# Fitting a nanobody to a Rhodococcus HNH protein

A surface that mixes exposed leucines and aromatic rings with charged side chains and open backbone groups poses a double problem: a binder must cover the nonpolar parts while giving partners to the polar groups it takes out of water. Here that surface belongs to an HNH endonuclease signature motif containing protein from Rhodococcus, and the binder is a nanobody.

Target sequence: MEYEKDLDYIVNEQGCWIFVGCKDKSGYGIITYRKQNYRAHRYMFLKHKGPIAEGLVIRHTCNTPSCINPSHLLLGTQAQNMQDKVESKIRFCAGGHELTYNNSYKWNNRLICKICKAKISAQVAAKEKEIL

Starting nanobody: QVQLQESGGGLVQAGSSLRLACAATGSISKIEEMGWYRQAPGKQRGMVAIILSTGIPAYADSVKGRFTISRDNAKNTVYLQMNSLKPEDTATYYCHATVLYVIGLVQYSEDYWGQGTQVTVSS

Structure prediction before any mutation:
Amino acid sequence: MEYEKDLDYIVNEQGCWIFVGCKDKSGYGIITYRKQNYRAHRYMFLKHKGPIAEGLVIRHTCNTPSCINPSHLLLGTQAQNMQDKVESKIRFCAGGHELTYNNSYKWNNRLICKICKAKISAQVAAKEKEIL
Amino acid sequence: QVQLQESGGGLVQAGSSLRLACAATGSISKIEEMGWYRQAPGKQRGMVAIILSTGIPAYADSVKGRFTISRDNAKNTVYLQMNSLKPEDTATYYCHATVLYVIGLVQYSEDYWGQGTQVTVSS
């Protein structure tokens, strides 16, 4: 068994295992094991799930960087990981539409709502479902 | 619950080919990864090849150029074409899948394993 170090954590309401220890500026836990530095969630994946293929990263299903719960971890590409981070920062436009990956595009470093740009009516904006 | 069923193993001579298949059945949510791991006697289980839900494959260095993984999403089946087999490829090959589930507001991953199929490369 190569990964014998146990890590400390606290379980939250979402079932996340929130790492207890040093974290980097992005919120990832940092540990040292056998003179090597690891991100804590990457260490937990190696310990509990298996090797990480070259060129792949570990994604969080919970979008919580300090979470080390193996059930919240999966392999993916860096592109998928970056997309996860973008989507976890959900935004709304002035018209009340959610700015999703499929409902927005960038223009002059701003997110533009496709629904507002296309002047599509209030069915999407009717997030106030009780009025209907 | 997901069940993984492997097929296609056997005994072959060095230089031969084999094709493994693994079908996933049961209460399948979203499969994010499927692939093959192997374990020889006295060694740890190691990744051989995986394919992500995006279709992107990854291979162990020892099999690059000889093995090809592919996926049939309609059948929830993954295939491993193993060419130019070597005695060092002798192992039990296990199918693996990572499946995402949502319970309430919580998303989590579950890992599933097949029972394994023996591949033996003689000479």

All structures and binding changes come from a computational model's assessment of each variant's interface, and none is measured. Residues are numbered sequentially along each chain, without an antibody numbering scheme. Each variant is built on and compared with the template, the best design so far.

1. L52F, in CDR2, is predicted to strengthen binding. The leucine rests against the target's G76, whereas phenylalanine spreads across L56, L75, G76, T77 and Q80. The binder's T54 loses its contact with target Q80, but the broader nonpolar cover of the ring probably more than repays this. The variant becomes the template.

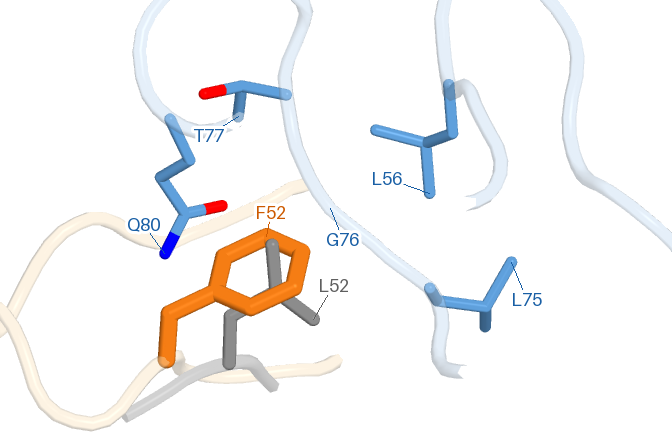
L52F, with the old side chain in gray, the new one in orange, and target residues L56, L75, G76, T77 and Q80 in blue. In every panel, a dashed line is a polar contact in that particular model; the text follows the consensus of the predictions, so the two can differ.

2. L100F+S109G, both in CDR3, gives a large predicted loss. In the template, L100 only grazes target T61 and L74, while S109 hydrogen bonds to target K49 and the backbone of S71 and L73. The variant cannot be placed reliably on the target. Either the added bulk or the missing hydroxyl could be responsible, and neither substitution is kept.

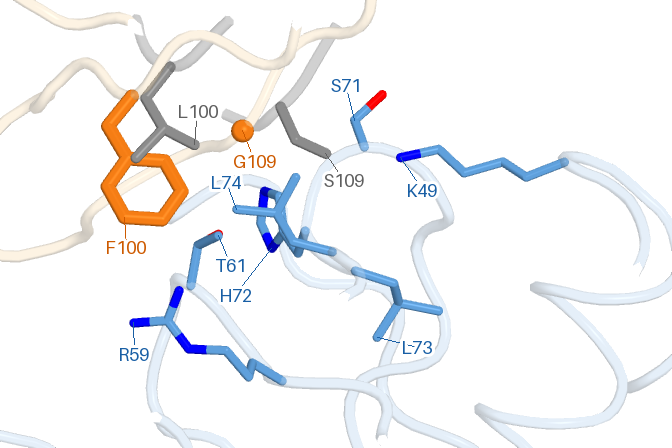
L100F+S109G with target residues K49, R59, T61 and S71 to L74.

3. F52N is predicted to bind far worse. A short polar amide replaces the ring that covers the target patch around L56 and L75, and no dependable binding orientation emerges. Asparagine is probably too small and too well hydrated to serve against these leucines, so F52 stays.

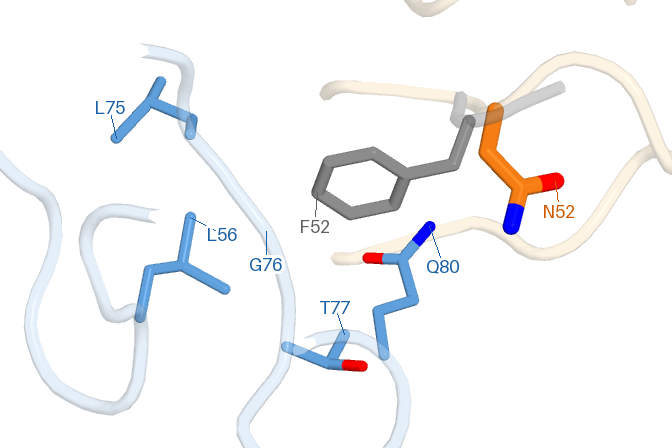
F52N, laid onto the template's pose, with target residues L56, L75, G76, T77 and Q80.

4. S109H is predicted to be severely damaging. Serine lies close enough to the target to hydrogen bond with the backbone of S71 and L73. Histidine can also form hydrogen bonds, but its ring may not fit so near the chain. This remains an inference, since the modelled complex is too uncertain to show new contacts.

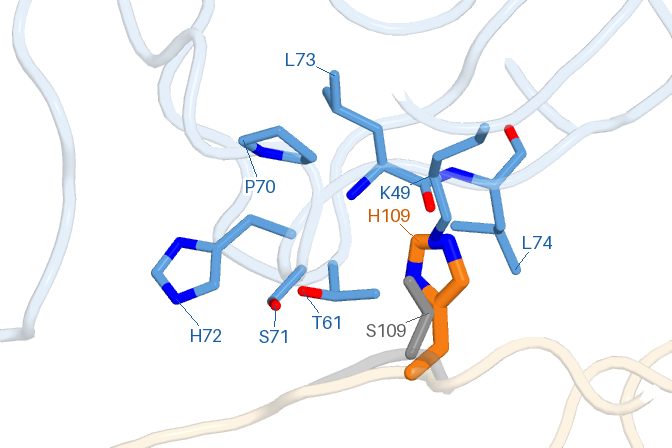
S109H, superimposed on the template's pose, with target residues K49, T61 and P70 to L74.

5. F52Q comes out far behind in the prediction. Glutamine reaches farther than asparagine, yet it too leaves the nanobody without a trustworthy placement. Length alone seems unable to replace the flat, nonpolar face that phenylalanine presents to target L56, L75 and their neighbours.

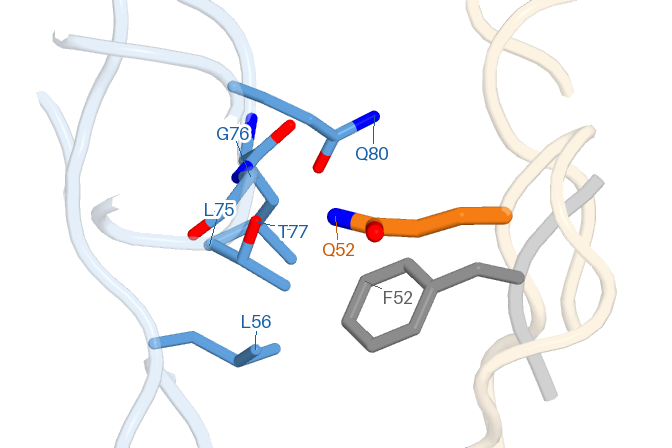
F52Q beside target residues L56, L75, G76, T77 and Q80.

6. Y108H, in CDR3, is predicted to be tolerated, with no clear change. Tyrosine lies against target S71 and H72, and the smaller histidine only brushes them. That packing apparently contributes little, and the template keeps Y108.

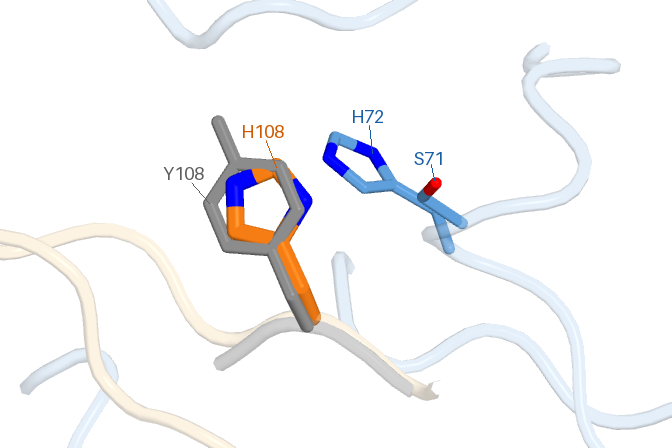
Y108H with target residues S71 and H72, the old binder laid onto the new pose.

7. E110V, also in CDR3, is predicted to be neutral. Neither glutamate nor valine holds a lasting contact with the target, which probably explains why exchanging a charge for a branched hydrocarbon matters so little. The substitution is not carried forward.

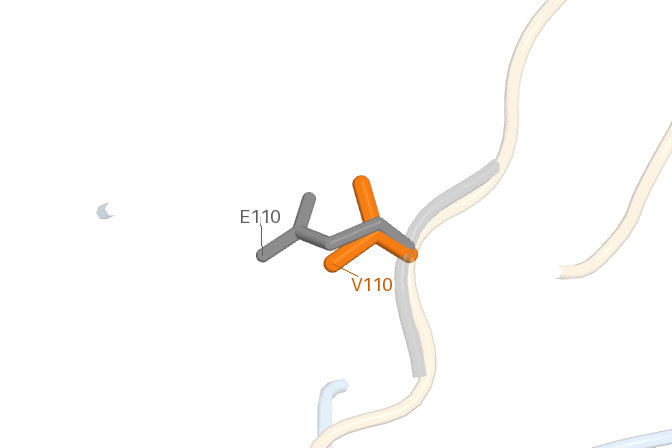
E110V, with the old binder laid onto the new pose and no target residue near enough to draw.

8. T98F, near the start of CDR3, is predicted to weaken binding sharply. Threonine makes only glancing contact with target L74, and with phenylalanine the model finds no convincing complex. Light contact need not mean spare room: the ring may crowd the interface or disturb the base of the loop.

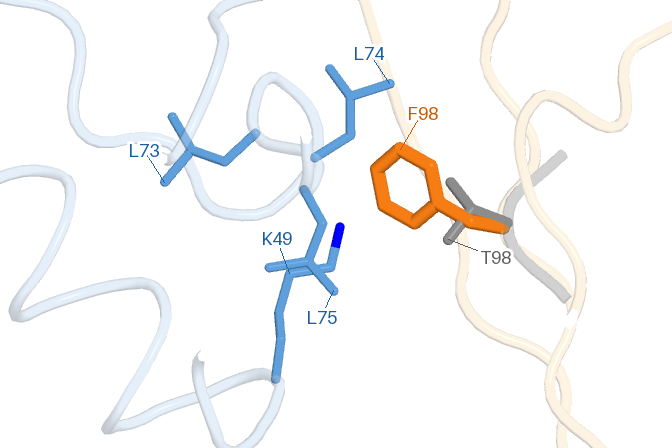
T98F, placed on the template's pose, with target residues K49, L73, L74 and L75.

9. Q107P, in CDR3, is predicted to be advantageous. Glutamine and proline both sit against target T61 and hydrogen bond to it through their backbone, so the contacts do not explain the gain. Proline restricts backbone rotation and may hold the loop in a shape suited to the target. This variant is the new template.

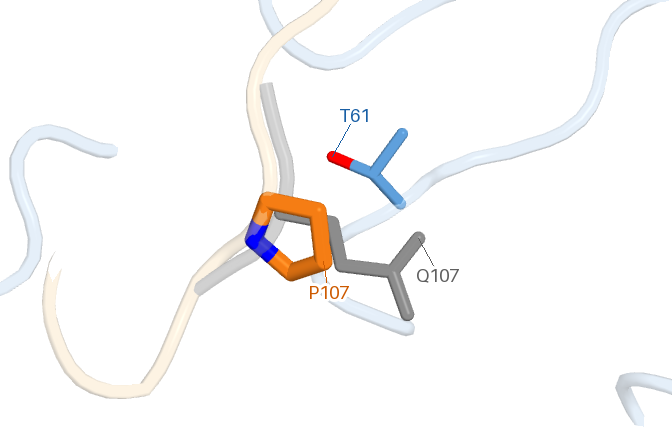
Q107P next to target residue T61.

10. Y108Q+S109A is predicted to bind better. Where tyrosine leans on target S71, glutamine forms a hydrogen bond to target H72. Alanine gives up the bonds made by the serine hydroxyl, but its backbone still pairs with target S71 and also bonds to K49. Nearby, the binder's L105 gains contact with target Q14. The benefit cannot be assigned to either substitution alone, and both enter the template.

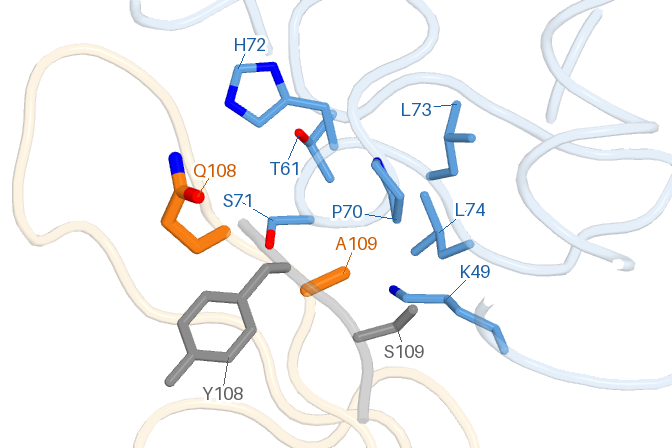
Y108Q+S109A with target residues K49, T61 and P70 to L74.

11. L105I, in CDR3, leaves predicted binding about the same. Both isomers nestle against target Q14, K117 and A118 and make a backbone hydrogen bond to the target's Y105. Isoleucine also reaches target K114, to no evident benefit. The site appears to accept either branching pattern, and leucine is retained.

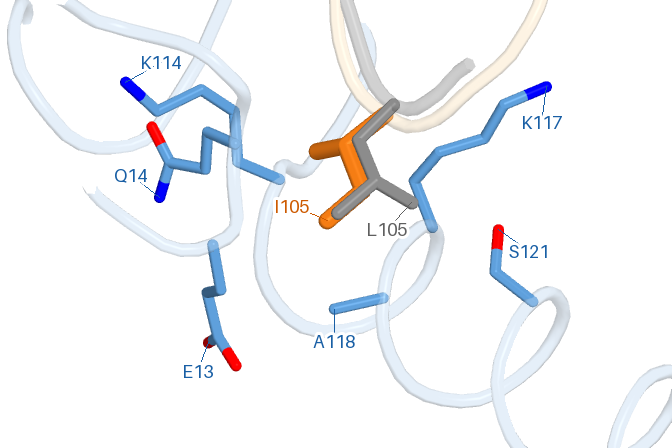
L105I among target residues E13, Q14, K114, K117, A118 and S121.

12. L100F+V106P is predicted to be strongly damaging. Binder position 100 trades contact with the target's W107 for T61 and L74. Proline keeps valine's contacts with target C62 and H72 and adds Q14, which the binder's L105 loses. Leaving the tryptophan or constraining the loop at this point could each be costly. L100F now appears in two unfavorable pairs, but neither isolates its effect. The template is unchanged.

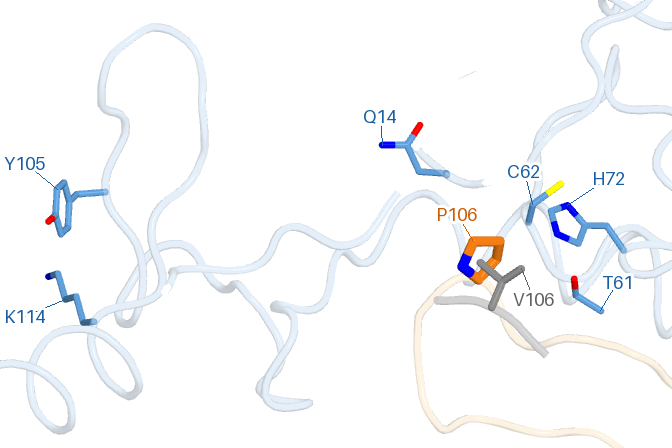
V106P with target residues Q14, T61, C62, H72, Y105 and K114.

13. K30R, in CDR1, comes out level in the prediction. Lysine and arginine both merely skim the target's W107 and N108. With the charge preserved and no firmer contact formed, there is little to distinguish them, and K30 remains.

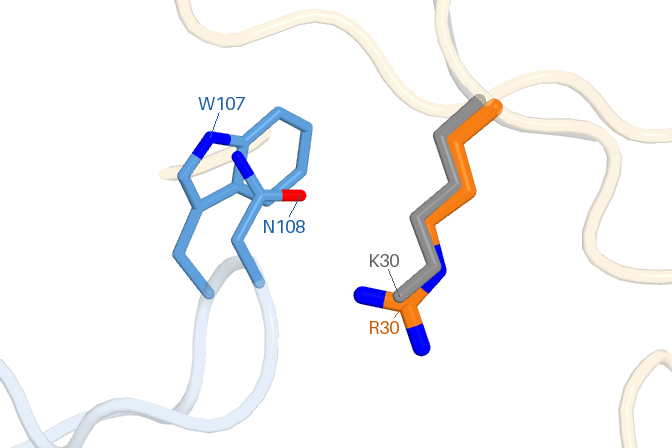
K30R near target residues W107 and N108.

14. S29R, also in CDR1, is predicted to be tolerated without a gain. Serine has a marginal contact with target W107, and arginine finds no consistent partner. The long side chain presumably stays in solvent, and it is not adopted.

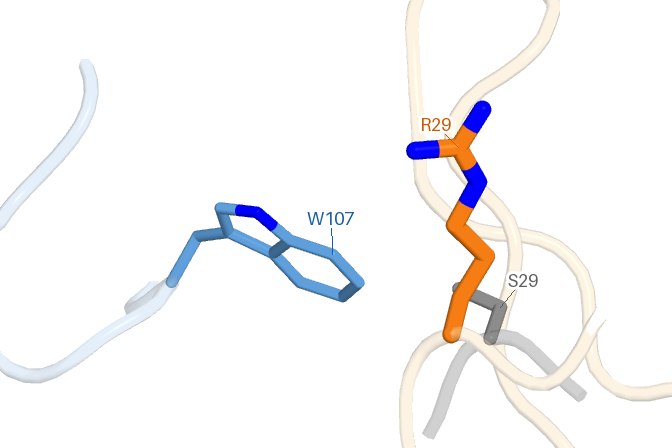
S29R near target residue W107.

15. A109G is a predicted loss. Glycine preserves the backbone pairing with target S71 but loses the hydrogen bond to target K49. The nanobody shifts, bringing its L100 against target L74 while its D111 stops packing against K49. Alanine's methyl group may steady a stretch of backbone that glycine leaves too flexible, and the template keeps it.

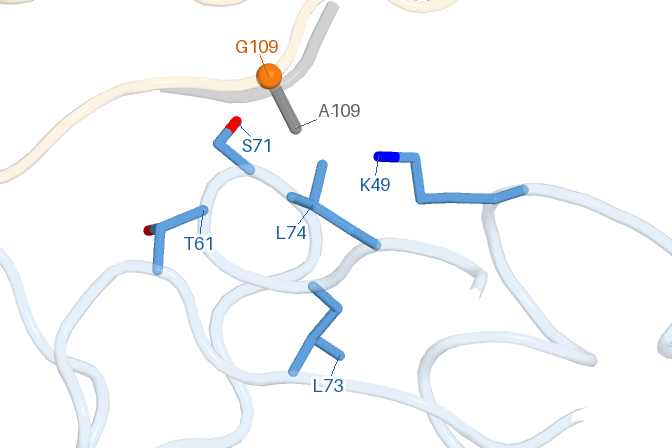
A109G with target residues K49, T61, S71, L73 and L74.

16. F52Y is predicted to bind much worse. Of the target patch that phenylalanine covers, tyrosine retains only G76. The nanobody moves, so that its framework Y37 leaves target P51 and its V106 meets target T61. The added hydroxyl probably lacks either room or a polar partner in the original orientation, and F52 is retained.

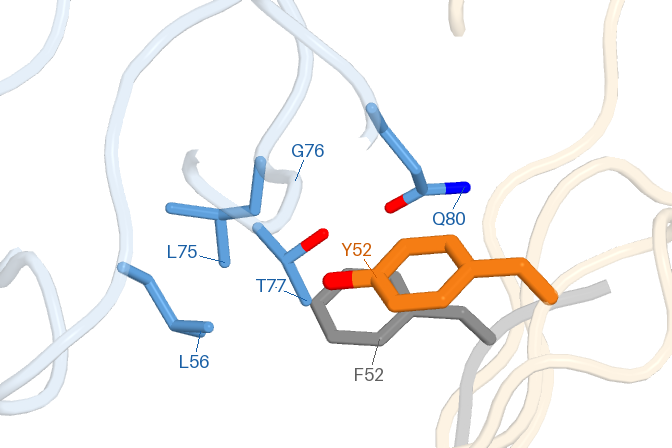
F52Y with target residues L56, L75, G76, T77 and Q80.

The best design overall is variant 10, which carries L52F+Q107P+Y108Q+S109A. It is predicted to bind far better than the starting nanobody, although confidence in its modelled interface is only moderate.

Final nanobody: QVQLQESGGGLVQAGSSLRLACAATGSISKIEEMGWYRQAPGKQRGMVAIIFSTGIPAYADSVKGRFTISRDNAKNTVYLQMNSLKPEDTATYYCHATVLYVIGLVPQAEDYWGQGTQVTVSS

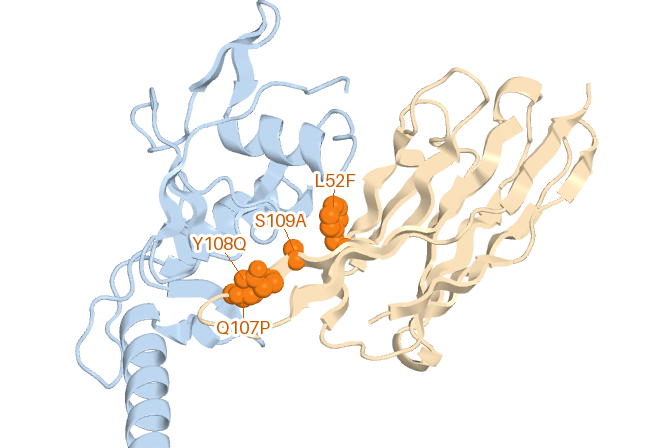
The whole final complex, with the target in pale blue, the binder in pale orange, and the side chains that differ from the start as orange spheres.

Against this target, the predictions favor phenylalanine at binder position 52, covering the patch formed by target L56, L75 to T77 and Q80. In CDR3 they favor proline at 107 against target T61 and, as a pair, glutamine at 108 bonding to target H72 and alanine at 109, whose backbone meets target K49 and S71.

Aliphatic residues carry much of the remaining modelled CDR3 interface: L100 and V102 on the target's W107, leucine or isoleucine at 105 against target Q14, K117 and A118, and V106 on target C62 and H72. The binder's E32 and D111 form salt bridges with target R59 and K49, while framework Y37 and M47 rest on target P51 and A53, though no variant tests these pairings.

The predictions disfavor polar side chains at 52, even tyrosine, as well as histidine or glycine at 109, phenylalanine at 98, and L100F combined with either S109G or V106P. The substitutions tried at the peripheral positions 29, 30 and 110 make little predicted difference.